Biochemist: The target is a DNA-deoxyinosine glycosylase, a DNA repair enzyme, from the Terrabacteria group. Its sequence is MKGAETIVVHNIPPVFDSNSETLILGSIPSPKSRKEGFFYAHPQNRLWRILAEVFEEEVPVTIEQKKTFLFKNRIAMWDVLASCDIEGSADNTIKNAVANDFSIIFNTANIRQVFTTGNTAAYYYKKLTGNESVRLPSPSPLNCAVSFEKLVSEYMVLLHLS

The starting design is an 85-residue minibinder: GLLEDIAATERELRRTLVGHRELVREAEAIGGEANMSPAAKAELARLAEQARLLYQRQDVLHKEENRQAGLNPDDADANRDDDNQ

In silico complex, binder last:
Amino acid sequence: MKGAETIVVHNIPPVFDSNSETLILGSIPSPKSRKEGFFYAHPQNRLWRILAEVFEEEVPVTIEQKKTFLFKNRIAMWDVLASCDIEGSADNTIKNAVANDFSIIFNTANIRQVFTTGNTAAYYYKKLTGNESVRLPSPSPLNCAVSFEKLVSEYMVLLHLS
Amino acid sequence: GLLEDIAATERELRRTLVGHRELVREAEAIGGEANMSPAAKAELARLAEQARLLYQRQDVLHKEENRQAGLNPDDADANRDDDNQ
Repeated sequence: MKGAETIVVHNIPPVFDSNSETLILGSIPSPKSRKEGFFYAHPQNRLWRILAEVFEEEVPVTIEQKKTFLFKNRIAMWDVLASCDIEGSADNTIKNAVANDFSIIFNTANIRQVFTTGNTAAYYYKKLTGNESVRLPSPSPLNCAVSFEKLVSEYMVLLHLS
Repeated sequence: GLLEDIAATERELRRTLVGHRELVREAEAIGGEANMSPAAKAELARLAEQARLLYQRQDVLHKEENRQAGLNPDDADANRDDDNQ
């Protein structure tokens, strides 16, 4: 029997303001992130540690600290997908993908670069919007082939405004 | 050694990118690069070229790291995203 097909609806509002310069997009939030109501909430997800290392700051822990971190460093954050159908957590089973409407961000801030966190995010951003992104390796613990140090090296491009 | 060279290159790249970012922000605050002084435009270009060279050095060092570990030295991004298993 195949894993049960579920509808995932993105329930986390984007974080941005008029000072945002970059936009980081994942594909869809994990179950933990949906439950907690904020991005990359799984305790083993490396994103917040990576960003802290890149920007030379303390690792933010609470949602408010994470928002403050993002605003200070002029980073907007959201995900590509507003909704999809998925079997279990297998990204290759995604169907009926609907993108978020990024115009609210792009009309508010001069976003100089869009970054996507992993292959799935990059694929759907291009497919659904027609636009390119700078693909970053996924910070998920499931991407176990990439060390923390290598992730930091790859994420240094977040400092590079082009 | 190799690990020291990788770390030093990353530190220099960070400093270069931070400096470049500050000039981009200054340019935007005054309406764009066209409004920068000739000296500021030259420094922006210098930092951009320095970053490009540091990215190239980083690529060379990572390929050598892969070679010493018995990995394909050209396999920079090919298997990076196994995150969806």

What is the site like?

Structural biologist: It spans the target's C-terminal helix and nearby loops, mixing hydrophobic and charged side chains. The binder meets it with two helices and a tail. All the structures and outcomes here come from computational prediction, with nothing measured at the bench.

Biochemist: Each step is compared with the parent, the best design so far. What do the binder changes E28Y and D77H do?

Structural biologist: E28, on helix 1, hydrogen-bonds to target N110 and forms a salt bridge with target R112. D77, in the tail, lies near the like-charged target E154. The pair brings a large predicted loss, and the binder cannot be reliably placed. Losing the salt bridge may matter, but either change could be responsible.

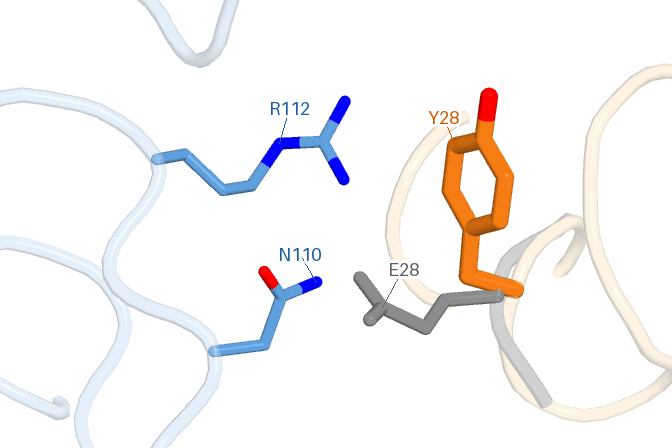
E28Y is overlaid on the parent's pose near target N110 and R112, with the old side chain gray, the new orange and target residues blue. In every panel, a dashed line is a polar contact in that particular model; only those that persist from model to model count as bonds in the text.

Biochemist: What about A7R with D82N?

Structural biologist: A7, on helix 1, has no lasting contact, and tail residue D82 grazes target L142 and N143. This is a far better predicted binder and becomes the parent. The pose shifts: N82 rests against target D91 and hydrogen-bonds to target T120, while binder H62 reaches target K150 and S153. R7 has no steady partner. Removing a negative charge may ease the approach to D91, though neither change is tested alone.

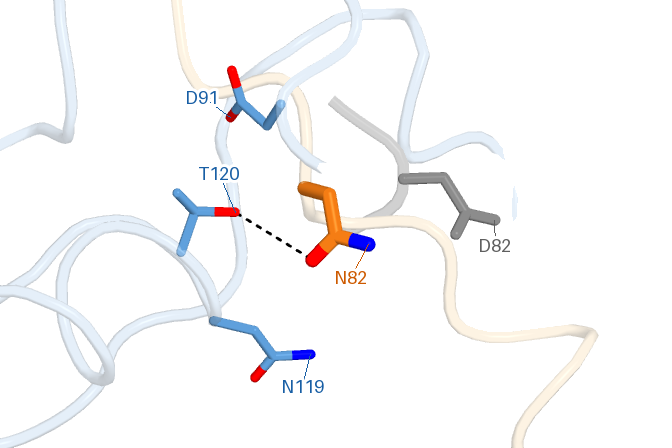
D82N appears with target D91, N119 and T120, the old binder overlaid on the new pose.

Biochemist: And N84S?

Structural biologist: N84, in the tail, only brushes target N45 and S140. The change is predicted to be harmless but no help, so the parent stays. Serine skims target S27 and N45, and binder N82 loses its hydrogen bond to target T120, suggesting that bond is dispensable.

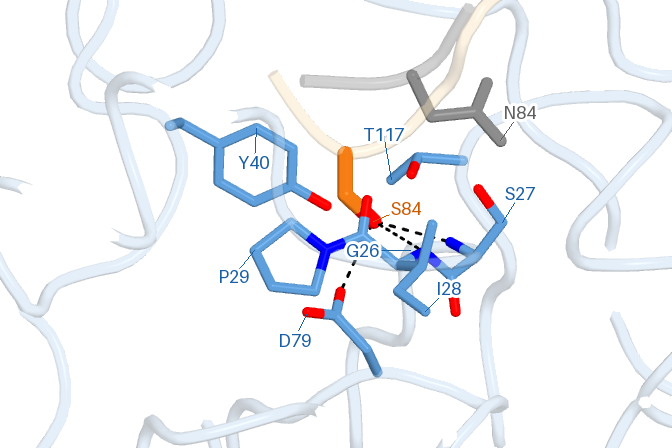
N84S is shown with target residues including S27, I28 and Y40.

Biochemist: How do R21F and A78D fare?

Structural biologist: Binder R21, on helix 1, lies against target L161, while A78 in the tail has no regular partner. Together they are predicted to be very harmful, leaving no dependable pose. A rigid ring may fit poorly, or the added charge may disturb the tail.

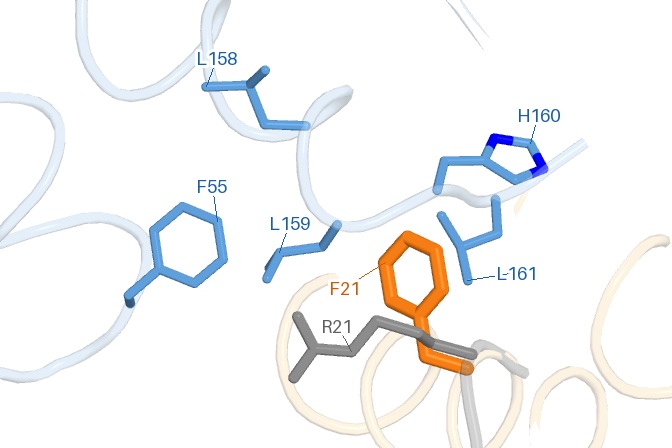
R21F is overlaid on the parent's pose near target L158, L159 and L161.

Biochemist: What does E28N do?

Structural biologist: It replaces the glutamate that engages target N110 and R112. The predicted loss is large, with no trustworthy pose. Asparagine can still hydrogen-bond, but it is shorter and neutral, so reach or charge probably matters here.

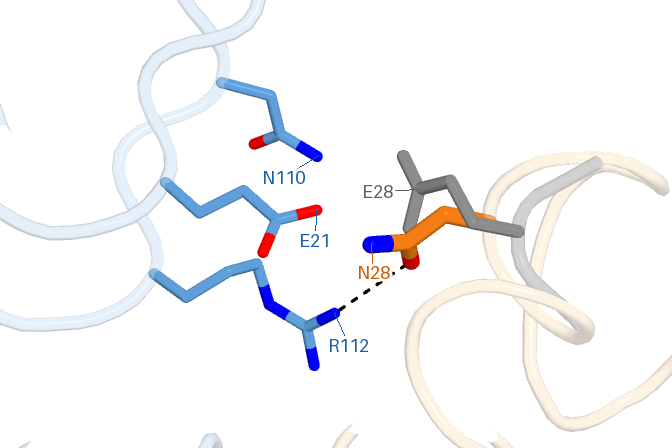
E28N is drawn with target E21, N110 and R112.

Biochemist: And V18I with R21Q?

Structural biologist: On helix 1, V18 just grazes target L159, and R21 leans on target L161. The variant is a much poorer predicted binder, and its placement is uncertain. Glutamine lacks arginine's length and charge, but the bulkier isoleucine could also be at fault.

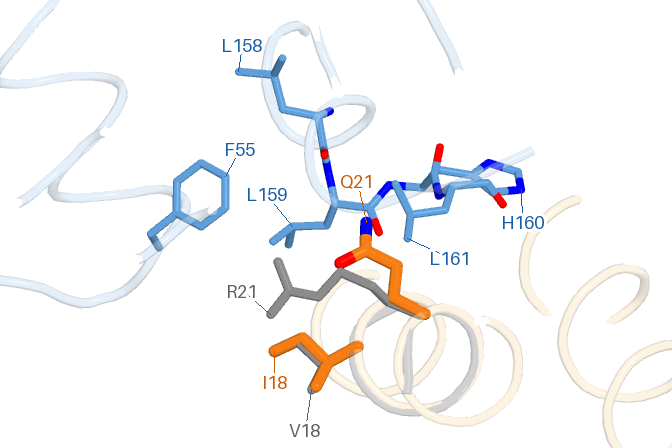
V18I and R21Q are overlaid on the parent's pose near target L159 and L161.

Biochemist: What about R21M with Q85F?

Structural biologist: R21 contacts target L161, and the terminal Q85 lightly touches target I28, P29 and S30. A large predicted loss follows, without a reliable pose. Every replacement of R21 has accompanied such a loss, which suggests arginine matters, though each came with another change.

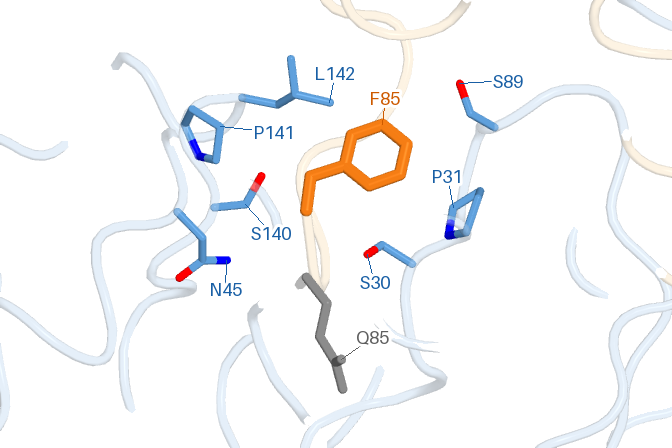
Q85F is shown with target residues including S30, P31 and L142.

Biochemist: How does E28K do?

Structural biologist: E28 has its hydrogen bond to target N110 and its salt bridge to R112. Lysine is predicted to be very harmful, and no clear pose emerges. It may repel R112, but the simplest reading across tyrosine, asparagine and lysine is that all lack the carboxylate.

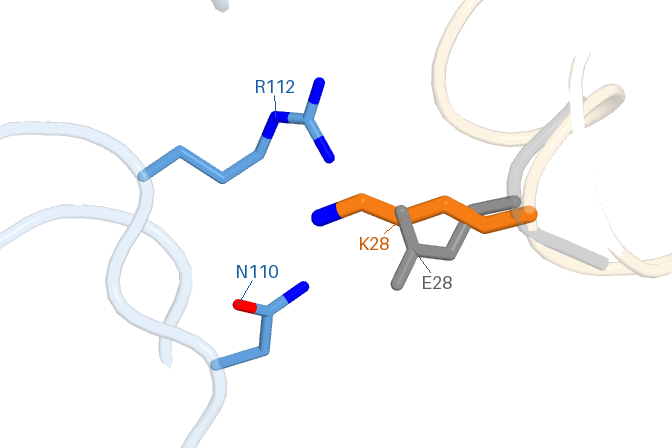
E28K is overlaid on the parent's pose beside target N110 and R112.

Biochemist: And Q58L?

Structural biologist: Q58, on helix 2, hardly reaches target S153. The change gives a predicted gain and is carried forward. Leucine's contact is just as faint, so it does not explain the result. Elsewhere, binder R7 gains a salt bridge to target E149, binder E10 meets target V152, and binder E65 hydrogen-bonds to target S147, while binder L17 and Y55 release target H160. The helices may be settling differently.

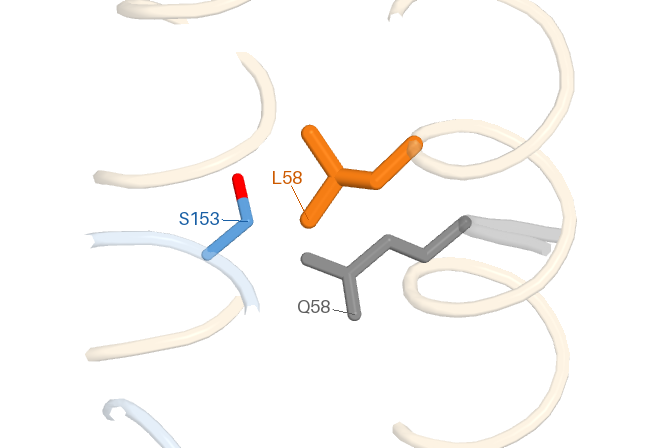
Q58L is shown beside target S153.

Biochemist: What do L13F and R14G do?

Structural biologist: Both positions are on helix 1 and touch target M156. R14 also contacts target L159, forms a salt bridge with target E56 and hydrogen-bonds to the target backbone at E53 and V54. The result is a far poorer predicted binder with no settled pose. Glycine removes that whole side chain and tends to weaken helices, while phenylalanine may crowd M156. Their effects cannot be separated.

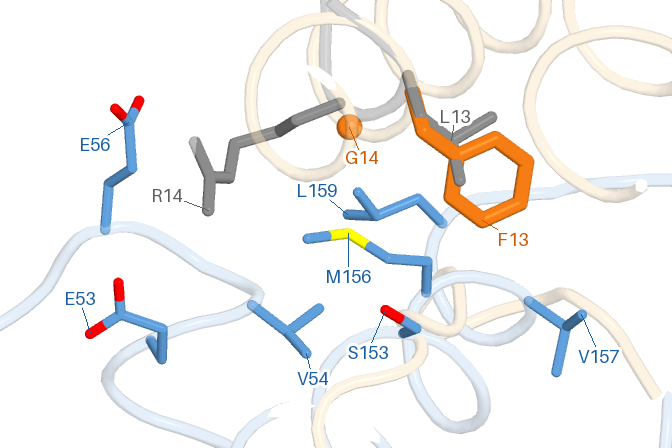
L13F and R14G are overlaid on the parent's pose near target E53, V54, E56 and M156.

Biochemist: How about R80Q with N84Y?

Structural biologist: In the tail, R80 contacts target S138, L142 and N143, and the backbone of N84 hydrogen-bonds to target N45. Predicted binding is about level, so the parent stays. Q80 has no steady contact, whereas Y84 keeps the backbone bond and lies against target P141 and L142. The effects may cancel, or both may be small.

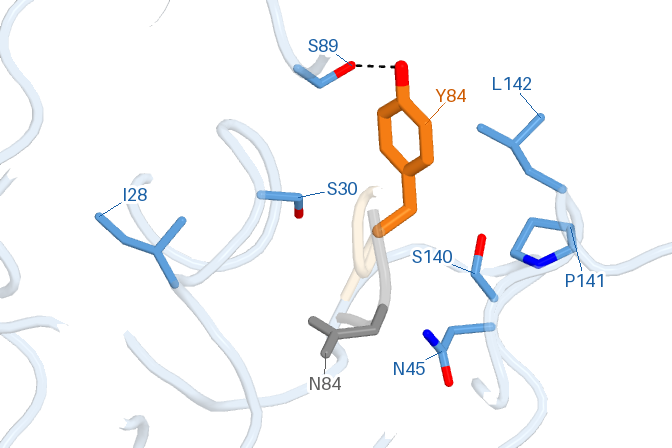
N84Y appears with target residues including N45, P141 and L142.

Biochemist: And Q85V?

Structural biologist: In this parent, Q85 sits against target P29 and Y40, hydrogen-bonds to target D79, and bonds through its backbone to target S30 and S33. Valine is predicted to be harmful. It moves to target H42, P141 and L142, with a backbone bond to target N45. Presumably a polar side chain helps hold the tail's end near D79.

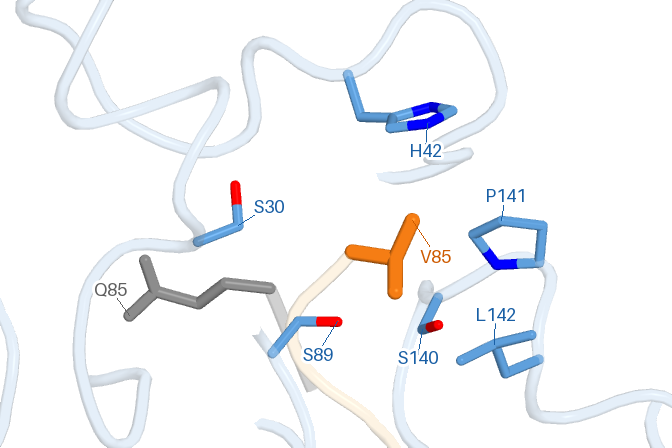
Q85V appears near target H42, P141 and L142, the old binder overlaid on the new pose.

Biochemist: What about E10L with Q85N?

Structural biologist: E10, on helix 1, lies against target V152 and M156 and hydrogen-bonds to target S153. Q85 has the contacts just described. This is a better predicted binder and becomes the parent. L10 nestles among target E149, V152, S153 and M156, and N85 keeps the bonds to target S30, S33 and D79. Leucine plausibly suits that partly hydrophobic patch while asparagine preserves the amide, but neither can take sole credit.

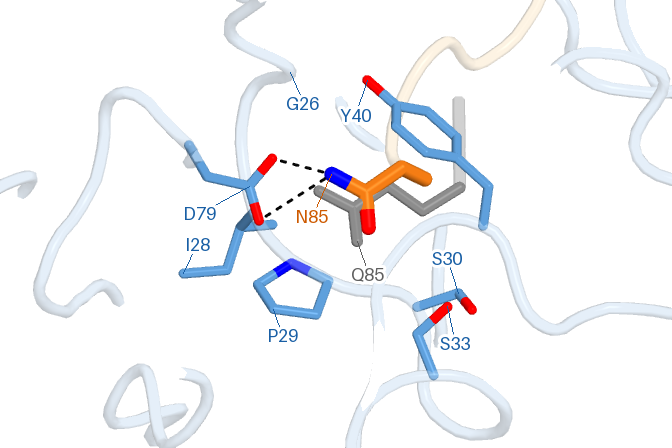
Q85N is drawn with target residues including S30, S33, Y40 and D79.

Biochemist: What does V24A do?

Structural biologist: V24, on helix 1, touches target L161. The change is predicted to be neutral and is not kept. Alanine still reaches L161, and binder R14 and V18 pick up target L159, so valine's extra bulk seems unnecessary.

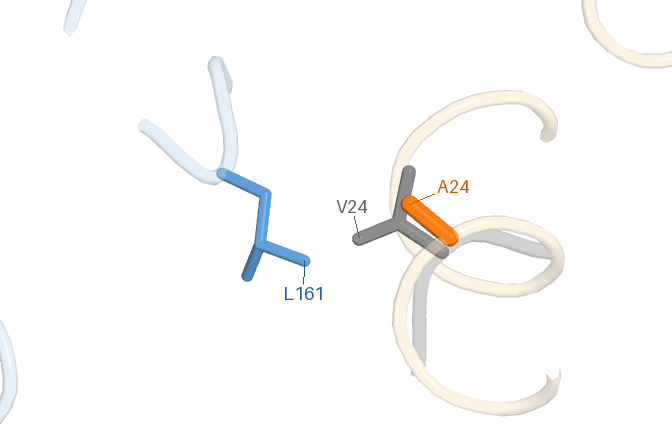
V24A is shown beside target L161.

Biochemist: And L3K?

Structural biologist: L3, early in helix 1, rests on target E149. There is no appreciable predicted gain or loss, and the parent stands. Lysine rests there too without forming a salt bridge, so its aliphatic stem may simply stand in for leucine.

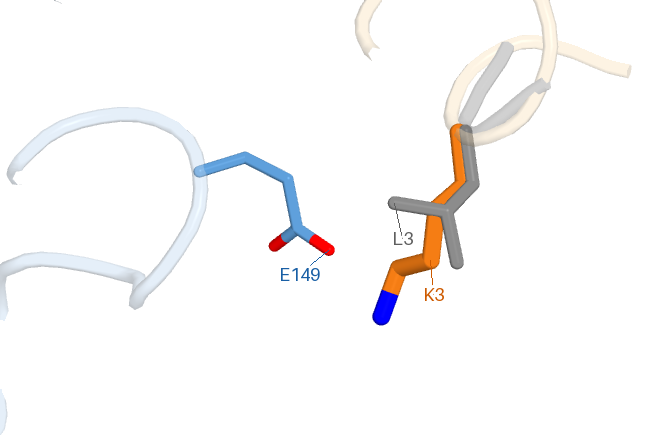
L3K is shown beside target E149.

Biochemist: Which design comes out best?

Structural biologist: The one carrying A7R, E10L, Q58L, D82N and Q85N, a far better predicted binder than the start, with a confidently modelled interface: GLLEDIRATLRELRRTLVGHRELVREAEAIGGEANMSPAAKAELARLAEQARLLYQRLDVLHKEENRQAGLNPDDADANRDNDNN

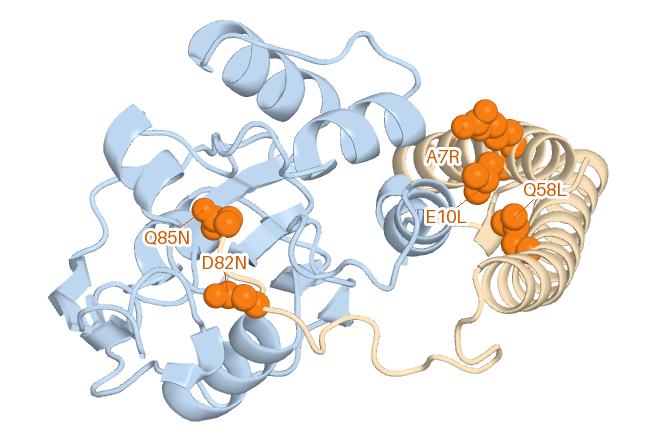
The final complex shows the target in pale blue and the binder in pale orange, with side chains that differ from the start as orange spheres.

Biochemist: So what does this target want from a binder?

Structural biologist: The predictions favor hydrophobic side chains at binder positions 10, 13 and 17, gathered around target M156, with complementary charges alongside. In the best design, binder R7 pairs with target E149, binder R14 with target E53 and E56, binder R21 and R25 with target E21, and binder E28 with target R112. On helix 2, they favor leucine at 58, while Y55 and H62 hydrogen-bond to target H160 and S153. The tail appears to suit a neutral residue at 82, near target D91, and an amide at 85, near target D79.

Binder positions 3, 24 and 84 tolerate the changes tried. The predictions argue most directly against removing the carboxylate at 28 or putting valine at 85. Replacing R14 or R21 also looks risky, although that evidence comes only from paired changes.